Client: My target is a helix-turn-helix transcriptional regulator from Streptomyces: MSDLEGWITSEEACARLGIAWRTLYNHHRNTPDFPQPRKIGRTLLWPTAELAAWRIKHPARERKGDE

My starting binder is an antibody Fv: VH: QVQLVQSGAEVKKPGSSVKVSCKASGGNFVIFPHHWVRQAPGQGLEWIGRIFAFWDTINYNQKFKGRATITADKSTSTAYMELSSLRSEDTAVYYCARYENWRNKIDIYWGQGTLVTVSS VL: QIQLTQSPSSLSASVGDRVTITCSASSSVSYTYWYQQKPGKAPKAWIYYTSNLQSGVPSRFSGSGSGTDYTLTISSLQPEDFATYYCQQSSSTPSTFGGGTKVEIK

A model of the two together, with the target as the first chain:
């Protein structure tokens, strides 16, 4: 699935946000303002613009104990 | 009230380059992709590429890779498309378009188009 | 690259007629967009995600399809529907458009 219209796969979402799959899943389930994915066709996709807006509100933090 | 205003028409010689601008107002320039599409006289639409300014990602149609350069200036909310090594078949109206992809809808906005004529 | 073939390339119909335009993809796509373009104007977004009408698009327009076969239908053609209609896929890079269908009113 192309990201040309701003819907991306979970792998692409992880790469752009700089997070692991487990962290994406945790946000999906437990972070109230985290963008929700949808099925478009047969694929679960994440809204790229909403992820950008979310990251703007929640900048990446310096991680502790992870090299 | 998103508006995309493009630079004016250009006449170019073969072998030269053209840079078309697309100044956006309204909405959020950096979080939505801006696409470039062209239309040769009497013909259909052809996708050139797109840029996501916030993510700093660019995709090109392979047909134009090596000749097209798409950039954005976040401070002026302006997208650019430069096409080099121009030939007569590059004569077309060049459009920018923004896809505002929201959860439950997509709003798609088009610029007015920029005629680029390549002739000797 | 996914090729989109629109049929017919042009048609002529009377006010009130039902018009169907098809868009066939060379391989499966997730959805299509449709655009209306009048002479001398930029394309206008018409239908997104196969079947959703853009704001302001009259309810006589509809879209459907899946896989490789998609359609745009006008249930009762009106004079203002004279235009060229394009389908687009963006499931695969490069995004591609159909060749267009010119709708003329008799």
């Amino acid at each position: 699935m192309s990201d040309l219209e701003g819907w991306i796969t979970s792998e692409e979402a992880c790469a752009r946000l700089g997070i692991a799959w487990r962290t994406l899943y945790n946000h999906h389930r437990n972070t109230p303002d985290f963008p929700q994915p949808r099925k478009i066709g047969r694929t679960l996709l994440w809204p790229t613009a909403e992820l950008a807006a979310w990251r703007i509100k929640h900048p990446a933090r310096e991680r502790k104990g992870d090299e | 009230q998103v508006q995309l205003v493009q630079s004016g028409a250009e006449v170019k010689k073969p072998g030269s380059s053209v840079k078309v601008s697309c100044k956006a107002s309204g909405g959020n320039f950096v979080i939505f992709p801006h696409h470039w599409v062209r239309q040769a006289p009497g013909q259909g639409l052809e996708w050139i590429g797109r840029i996501f300014a916030f993510w700093d990602t660019i995709n090109y149609n392979q047909k134009f890779k090596g000749r097209a350069t798409i950039t954005a200036d976040k401070s002026t909310s302006t997208a650019y498309m430069e096409l080099s090594s121009l030939r007569s078949e590059d004569t077309a109206v060049y459009y920018c378009a923004r896809y505002e992809n929201w959860r439950n809808k997509i709003d798609i906005y088009w610029g007015q188009g920029t005629l680029v004529t390549v002739s000797s | 690259q996914i090729q989109l073939t629109q049929s017919p390339s042009s048609l002529s119909a009377s006010v009130g007629d039902r018009v169907t335009i098809t868009c066939s993809a060379s391989s499966s796509v997730s959805y299509t967009y449709w655009y209306q373009q009048k002479p001398g104007k930029a394309p206008k977004a018409w239908i997104y995600y196969t079947s959703n009408l853009q704001s302001g698009v009259p309810s006589r327009f509809s879209g459907s399809g899946s896989g490789t076969d998609y359609t745009l239908t006008i249930s009762s053609l009106q004079p203002e529907d004279f235009a060229t209609y394009y389908c687009q896929q963006s499931s695969s890079t490069p995004s591609t458009f159909g060749g267009g269908t010119k709708v003329e009113i008799k």

Where do they meet?

Consultant: Mainly at the target's N-terminal stretch, M1 to W7, and its helix running from T48 through I56. Heavy CDR-H1 and CDR-H2 cover that helix, while both antibody chains gather around target L4, E5 and W7. Antibody residues are marked heavy or light and numbered sequentially along each chain; unmarked residues are the target's. All structures and binding effects here are computed, not measured. Each mutant is compared with the template, the best design so far.

Client: Which way does heavy N101W shift affinity?

Consultant: Neither way; predicted affinity is about unchanged. In CDR-H3, the asparagine hydrogen-bonds to target W7 and the E5 backbone. Tryptophan keeps the backbone bond but leaves W7 to lie against E5 and G6. Nearby, heavy W102 reaches A53 while heavy R103 loses Q36. Gains and losses seem to cancel, so the template stays.

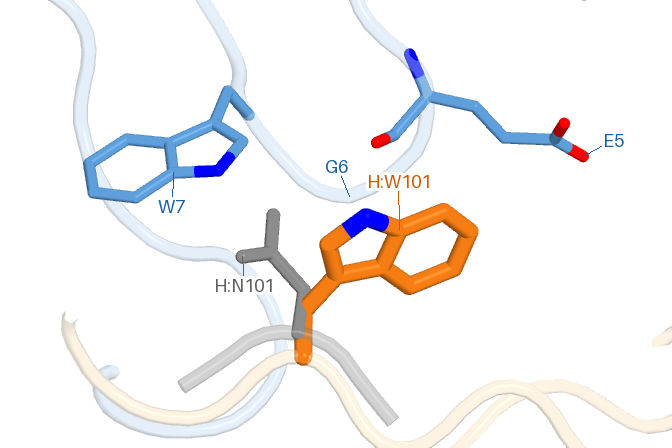
Heavy N101W beside target E5, G6 and W7, with the old side chain gray, the new one orange and target residues blue. The close-ups each come from a single predicted structure, whose polar contacts are dashed; the description keeps to bonds found in a majority of the models.

Client: Would heavy F54W disrupt binding?

Consultant: Yes, predicted binding is far worse. This CDR-H2 phenylalanine rests on A52, R55 and I56 of the target helix. With tryptophan, the complex has no reliable modelled arrangement. The larger ring may not fit, but there are no new contacts to confirm that.

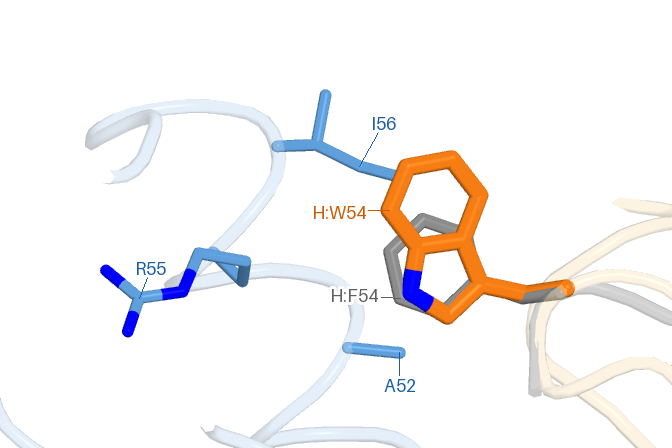
Heavy F54W with target A52, R55 and I56.

Client: Is heavy I31W worth pursuing for binding?

Consultant: No, this mutant is predicted to bind much worse. The CDR-H1 isoleucine covers target A49 and A52, whose small methyl groups suit close nonpolar contact. The mutant cannot be placed on the target with confidence, so the cause remains uncertain.

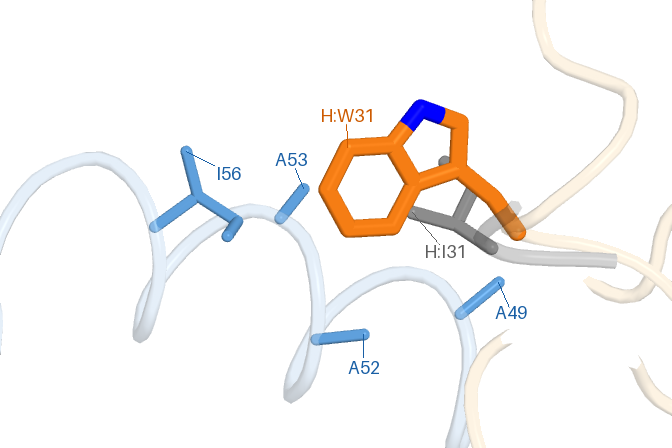
Heavy I31W with target A49, A52, A53 and I56.

Client: Is heavy I31R likely to strengthen binding?

Consultant: No, it is expected to weaken it greatly. The isoleucine's contacts with the alanines give way to no dependable binding geometry. A long, charged side chain is plausibly a poor partner for that nonpolar patch.

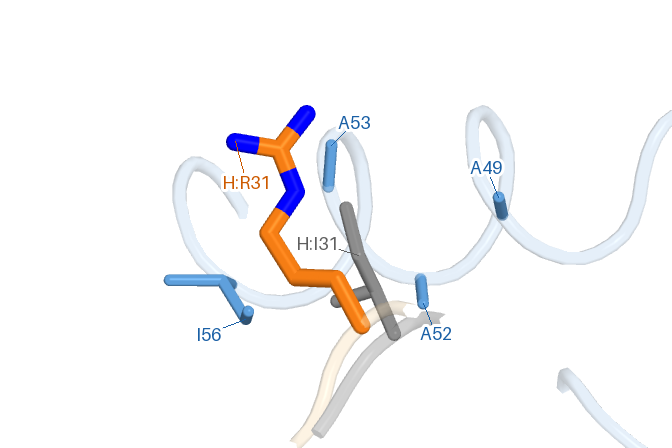
Heavy I31R with target A49, A52, A53 and I56.

Client: Light T32I: keep or toss, binding-wise?

Consultant: Either; computed binding is essentially unaffected. Neither threonine nor isoleucine makes lasting contact with the target from this CDR-L1 position, which probably explains the indifference. The template stays as it is.

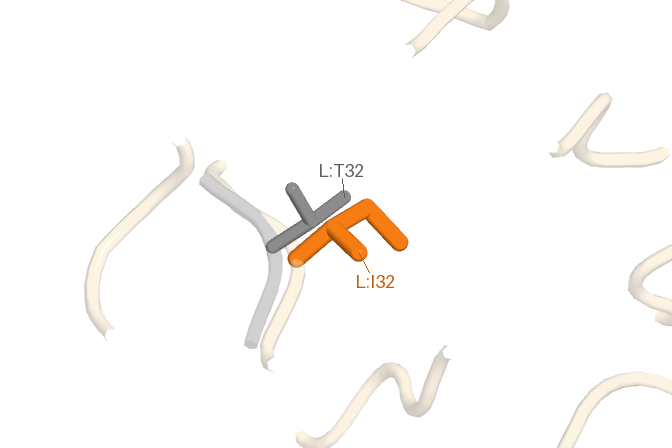
Light T32I, with no target residue close enough to be drawn.

Client: In which direction does light S90D move affinity?

Consultant: Downward, by prediction. The CDR-L3 serine sits against target L4 and E5. Aspartate hydrogen-bonds to the E5 backbone but puts a negative charge beside that glutamate. Although heavy H35 gains a hydrogen bond to E5, heavy R50 loses its salt bridge to D3, and heavy F52 and W55 lose their packing against T48. Charge repulsion may unsettle the wider interface.

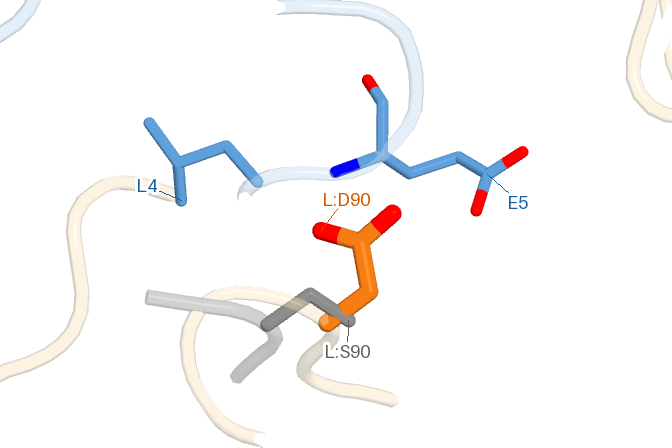
Light S90D with target L4 and E5.

Client: Would heavy N101H disrupt binding?

Consultant: No, it enhances predicted binding, and this mutant becomes the template. Histidine gives up the asparagine's contacts with W7, but hydrogen-bonds to the backbone of both L4 and E5 and lies against E5 and G6. Heavy R103 now meets W7, and heavy W55 reaches L17. Since tryptophan covers E5 and G6 without benefit, the compact polar ring's added backbone bond may be the difference.

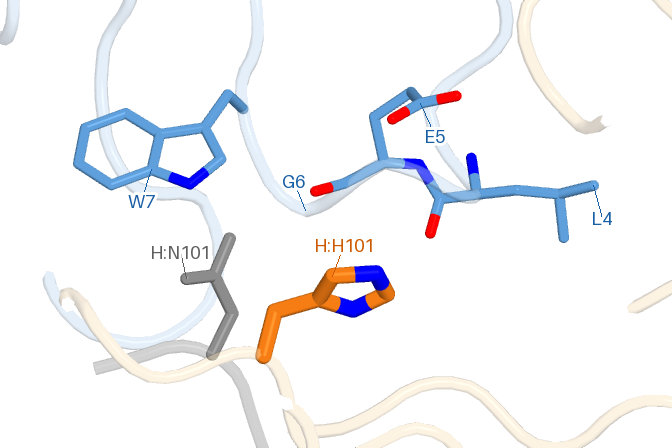
Heavy N101H with target L4, E5, G6 and W7.

Client: Is heavy I31W/light Y31H worth pursuing?

Consultant: Not for binding, which is modelled as about the same. The tryptophan contacts A53 and I56, farther along the helix than the isoleucine's A49 and A52. In CDR-L1, histidine loses the tyrosine's hydrogen bond to E5 and only grazes M1 and E5. Heavy R103 also loses a salt bridge to E50. Heavy I31W is thus tolerated here, but both its companion replacement and the template differ from before, so the reason is unclear. Neither replacement is kept.

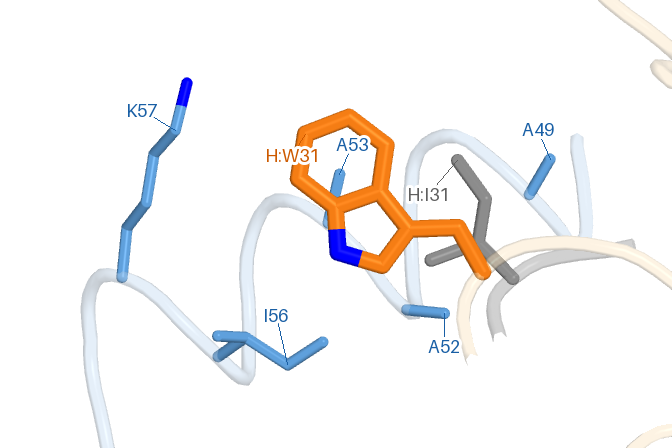
Heavy I31W with target A49, A52, A53, I56 and K57.

Client: Is heavy R50K/F54L likely to strengthen binding?

Consultant: No, predicted binding falls sharply, with no trustworthy model of the complex. In CDR-H2, heavy R50 forms a salt bridge with D3 and touches L4, while heavy F54 covers the helix. Lysine keeps the charge with less reach, and leucine lacks the flat aromatic face. Either or both could be responsible.

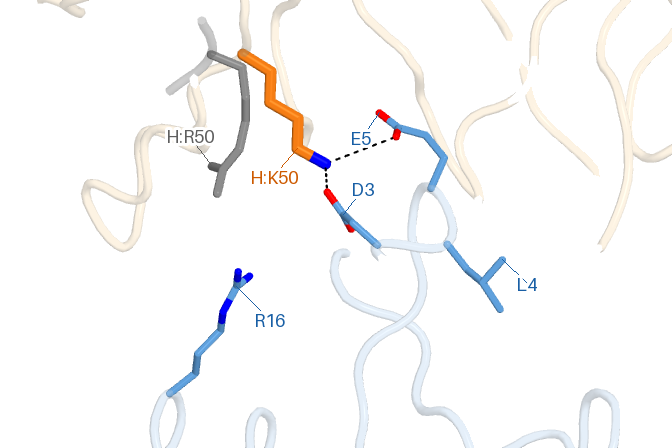
Heavy R50K with target D3, L4, E5 and R16.

Client: Heavy N104G/light T32I: keep or toss?

Consultant: Keep; predicted binding improves, and both enter the template. Neither original residue holds the target steadily. The glycine merely brushes R38, and the isoleucine still makes no lasting contact. Elsewhere in CDR-H3, heavy W102 settles against E50 and A53 and heavy Y99 against E5, while heavy R103 lets go of W7 and its bond to Q36. Glycine's flexibility may let the loop reseat. That fits light T32I being neutral earlier, though the glycine is not tested alone.

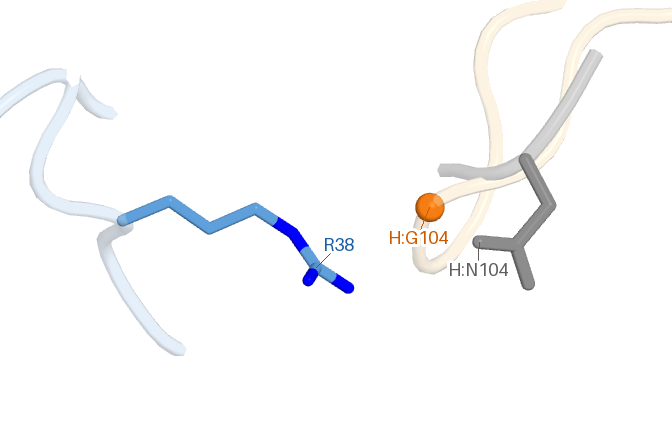
Heavy N104G with target R38.

Client: Which way does heavy F52W shift affinity?

Consultant: Neither way, according to the prediction. This CDR-H2 phenylalanine touches T48, and tryptophan extends that to G6 and A49. There seems to be room for the larger ring, but broader contact brings no clear advantage, so the template keeps phenylalanine.

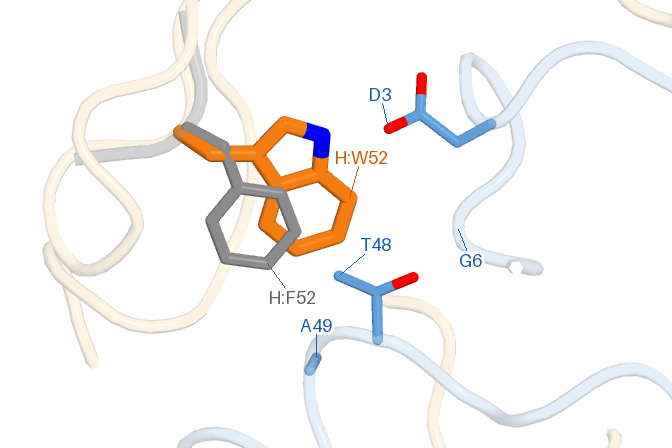
Heavy F52W with target D3, G6, T48 and A49.

Client: Would heavy F52L/G104S disrupt binding?

Consultant: No, modelled binding looks undisturbed, although the antibody shifts on the target. Leucine only skims R16 and T48, and serine loses the glycine's faint touch on R38. Heavy W102 leaves E50, while heavy H101 and R103 gain hydrogen bonds to the backbone of L4 and Q36, respectively. Such exchanges may offset each other. The template is unchanged.

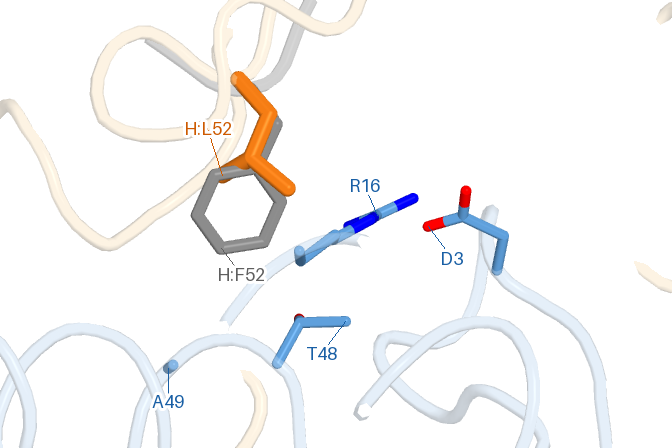
Heavy F52L with target D3, R16, T48 and A49.

Client: Is light Y33H worth pursuing?

Consultant: Not for binding; the prediction is about level. In this template the CDR-L1 tyrosine hardly reaches E5, whereas histidine rests against it and hydrogen-bonds to it. Light Y31 also gains a bond to E5. New hydrogen bonds must repay the cost of displacing water, which may be why these add little. Tyrosine stays.

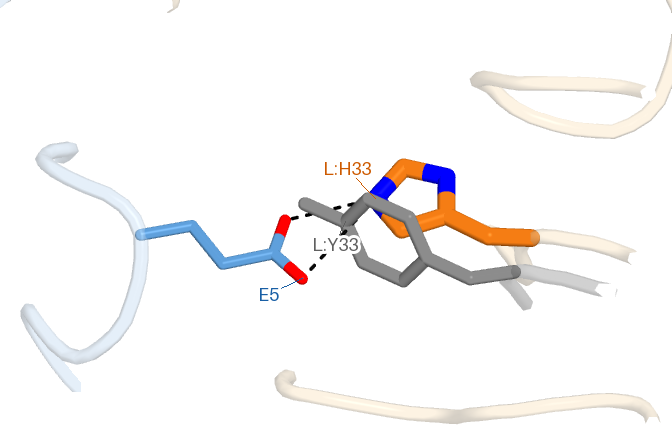
Light Y33H with target E5.

Client: Is heavy R50H likely to strengthen binding?

Consultant: No, it is predicted to be neutral and is not adopted. The arginine has only glancing contact with D3 and L4 in this template, so there is probably little to lose. Histidine sits against L4 and hydrogen-bonds to its backbone, apparently an even trade.

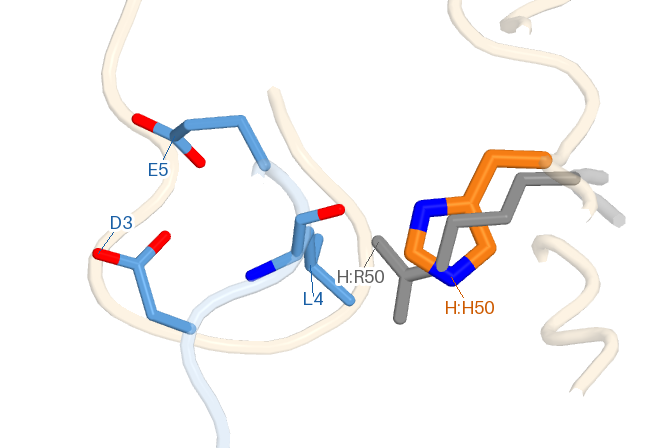
Heavy R50H with target D3, L4 and E5.

Client: Heavy Y99F: keep or toss?

Consultant: Keep; computed binding improves, making this the template. Removing the hydroxyl ends this CDR-H3 residue's steady contact with E5, and light S90 loses a hydrogen bond to E5 too. Meanwhile heavy F52 reaches A52, light Y31 meets M1, and light S30 bonds to the M1 backbone. The benefit may come from resettling across the interface; the phenylalanine's own contacts do not explain it.

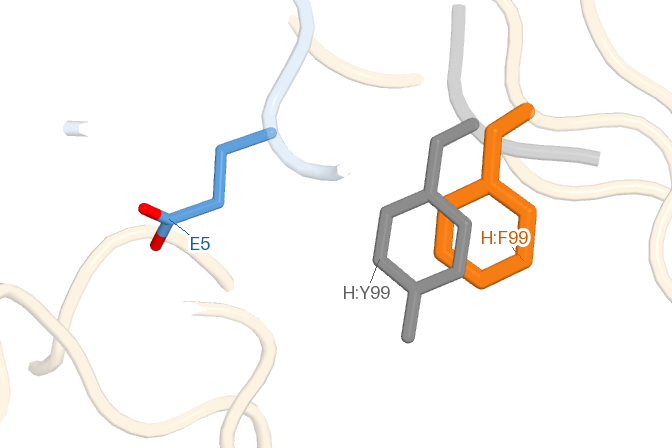
Heavy Y99F with target E5.

Client: In which direction does light Y31R/S95G move affinity?

Consultant: Downward; affinity is expected to drop. Arginine trades the tyrosine's contact with M1 for a salt bridge to E5 and contact with I40. In CDR-L3, glycine only brushes L4, as serine does. Light S30 loses its hydrogen bond to M1, and light Y33 its bond to E5. These losses may outweigh the salt bridge, but neither replacement can be blamed alone.

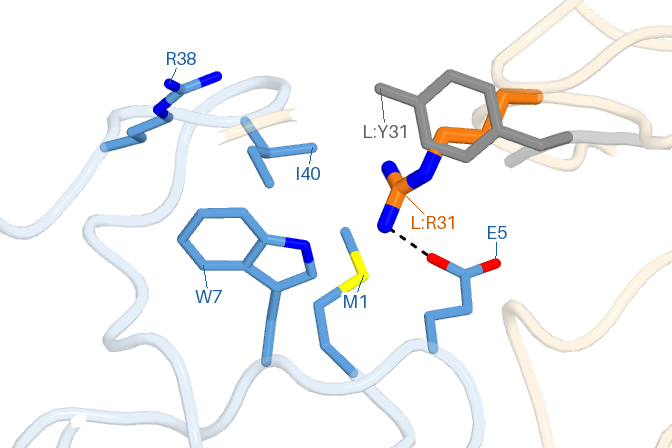
Light Y31R with target M1, E5, W7, R38 and I40.

Client: Would heavy I31F/T57D disrupt binding?

Consultant: Yes, the predicted disruption is severe. In the template, heavy I31 lies on A52 and A53, and heavy T57 in CDR-H2 grazes R16. Aspartate could in principle pair with that arginine, but the mutant has no convincing bound arrangement, so the two replacements' effects cannot be separated.

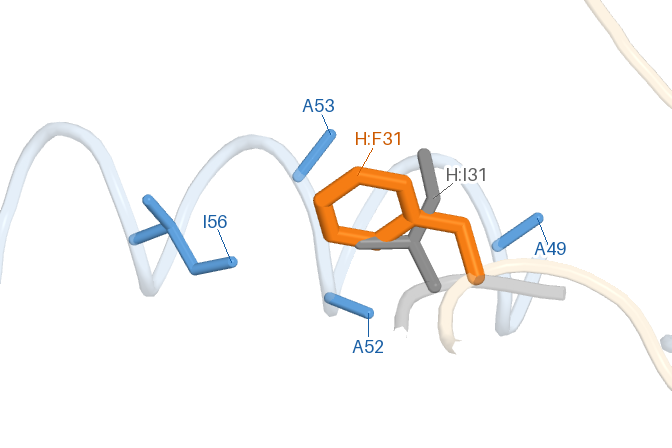
Heavy I31F with target A49, A52, A53 and I56.

Client: Is heavy I31D/F54I worth pursuing?

Consultant: No, it is expected to bind far worse, and its placement is too uncertain to give contacts. Aspartate brings charge to a position facing A52 and A53, while isoleucine removes the ring covering A52, R55 and I56. Either could spoil the nonpolar fit along the helix.

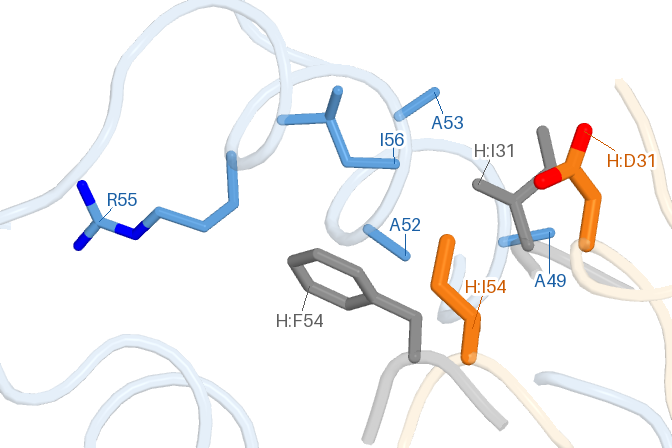
Heavy I31D/F54I with target A49, A52, A53, R55 and I56.

Client: Which design comes out best overall?

Consultant: The one carrying heavy Y99F/N101H/N104G and light T32I, predicted to bind far better than the start, with a confidently modelled interface: VH: QVQLVQSGAEVKKPGSSVKVSCKASGGNFVIFPHHWVRQAPGQGLEWIGRIFAFWDTINYNQKFKGRATITADKSTSTAYMELSSLRSEDTAVYYCARFEHWRGKIDIYWGQGTLVTVSS VL: QIQLTQSPSSLSASVGDRVTITCSASSSVSYIYWYQQKPGKAPKAWIYYTSNLQSGVPSRFSGSGSGTDYTLTISSLQPEDFATYYCQQSSSTPSTFGGGTKVEIK

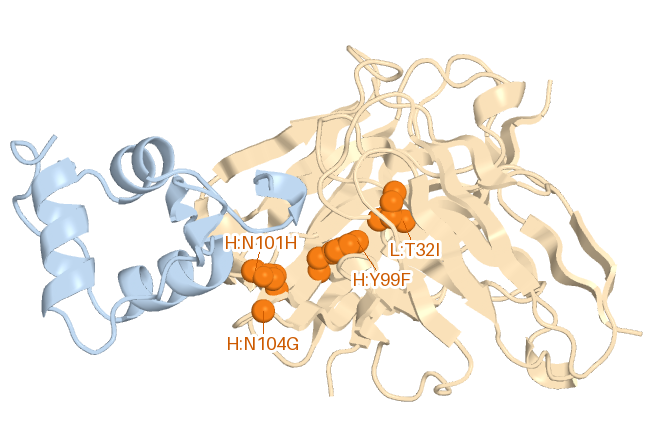
The whole final complex, with the target pale blue, the binder pale orange and side chains that differ from the start as orange spheres.

Client: What does this target want from a binder?

Consultant: The predictions favor nonpolar cover for its alanine-rich helix, from heavy I31 and the aromatic heavy F32, F52, F54, W55 and W102. Heavy F52 tolerates some variation. Heavy I31 and F54 are safest left alone: every mutant changing either fares far worse, except heavy I31W/light Y31H.

At the N-terminal stretch, they favor a mix of packing and polar contacts. Heavy W47, R50 and N59 surround L4, and heavy R50 pairs with D3, though histidine is tolerated there. Light S30 and Y31 hold M1, while light Y33 and Y49 hydrogen-bond to E5 and W7, respectively. In CDR-H3, they favor histidine at heavy 101, which ends up against W7, phenylalanine at heavy 99 and, less certainly, a small residue at heavy 104.

They argue against charge at heavy 31 and against an acid at light 90, where a small, neutral serine suits the neighboring E5. An added hydrogen bond or salt bridge does not by itself mean better predicted binding, so judge each replacement by what happens across the whole interface.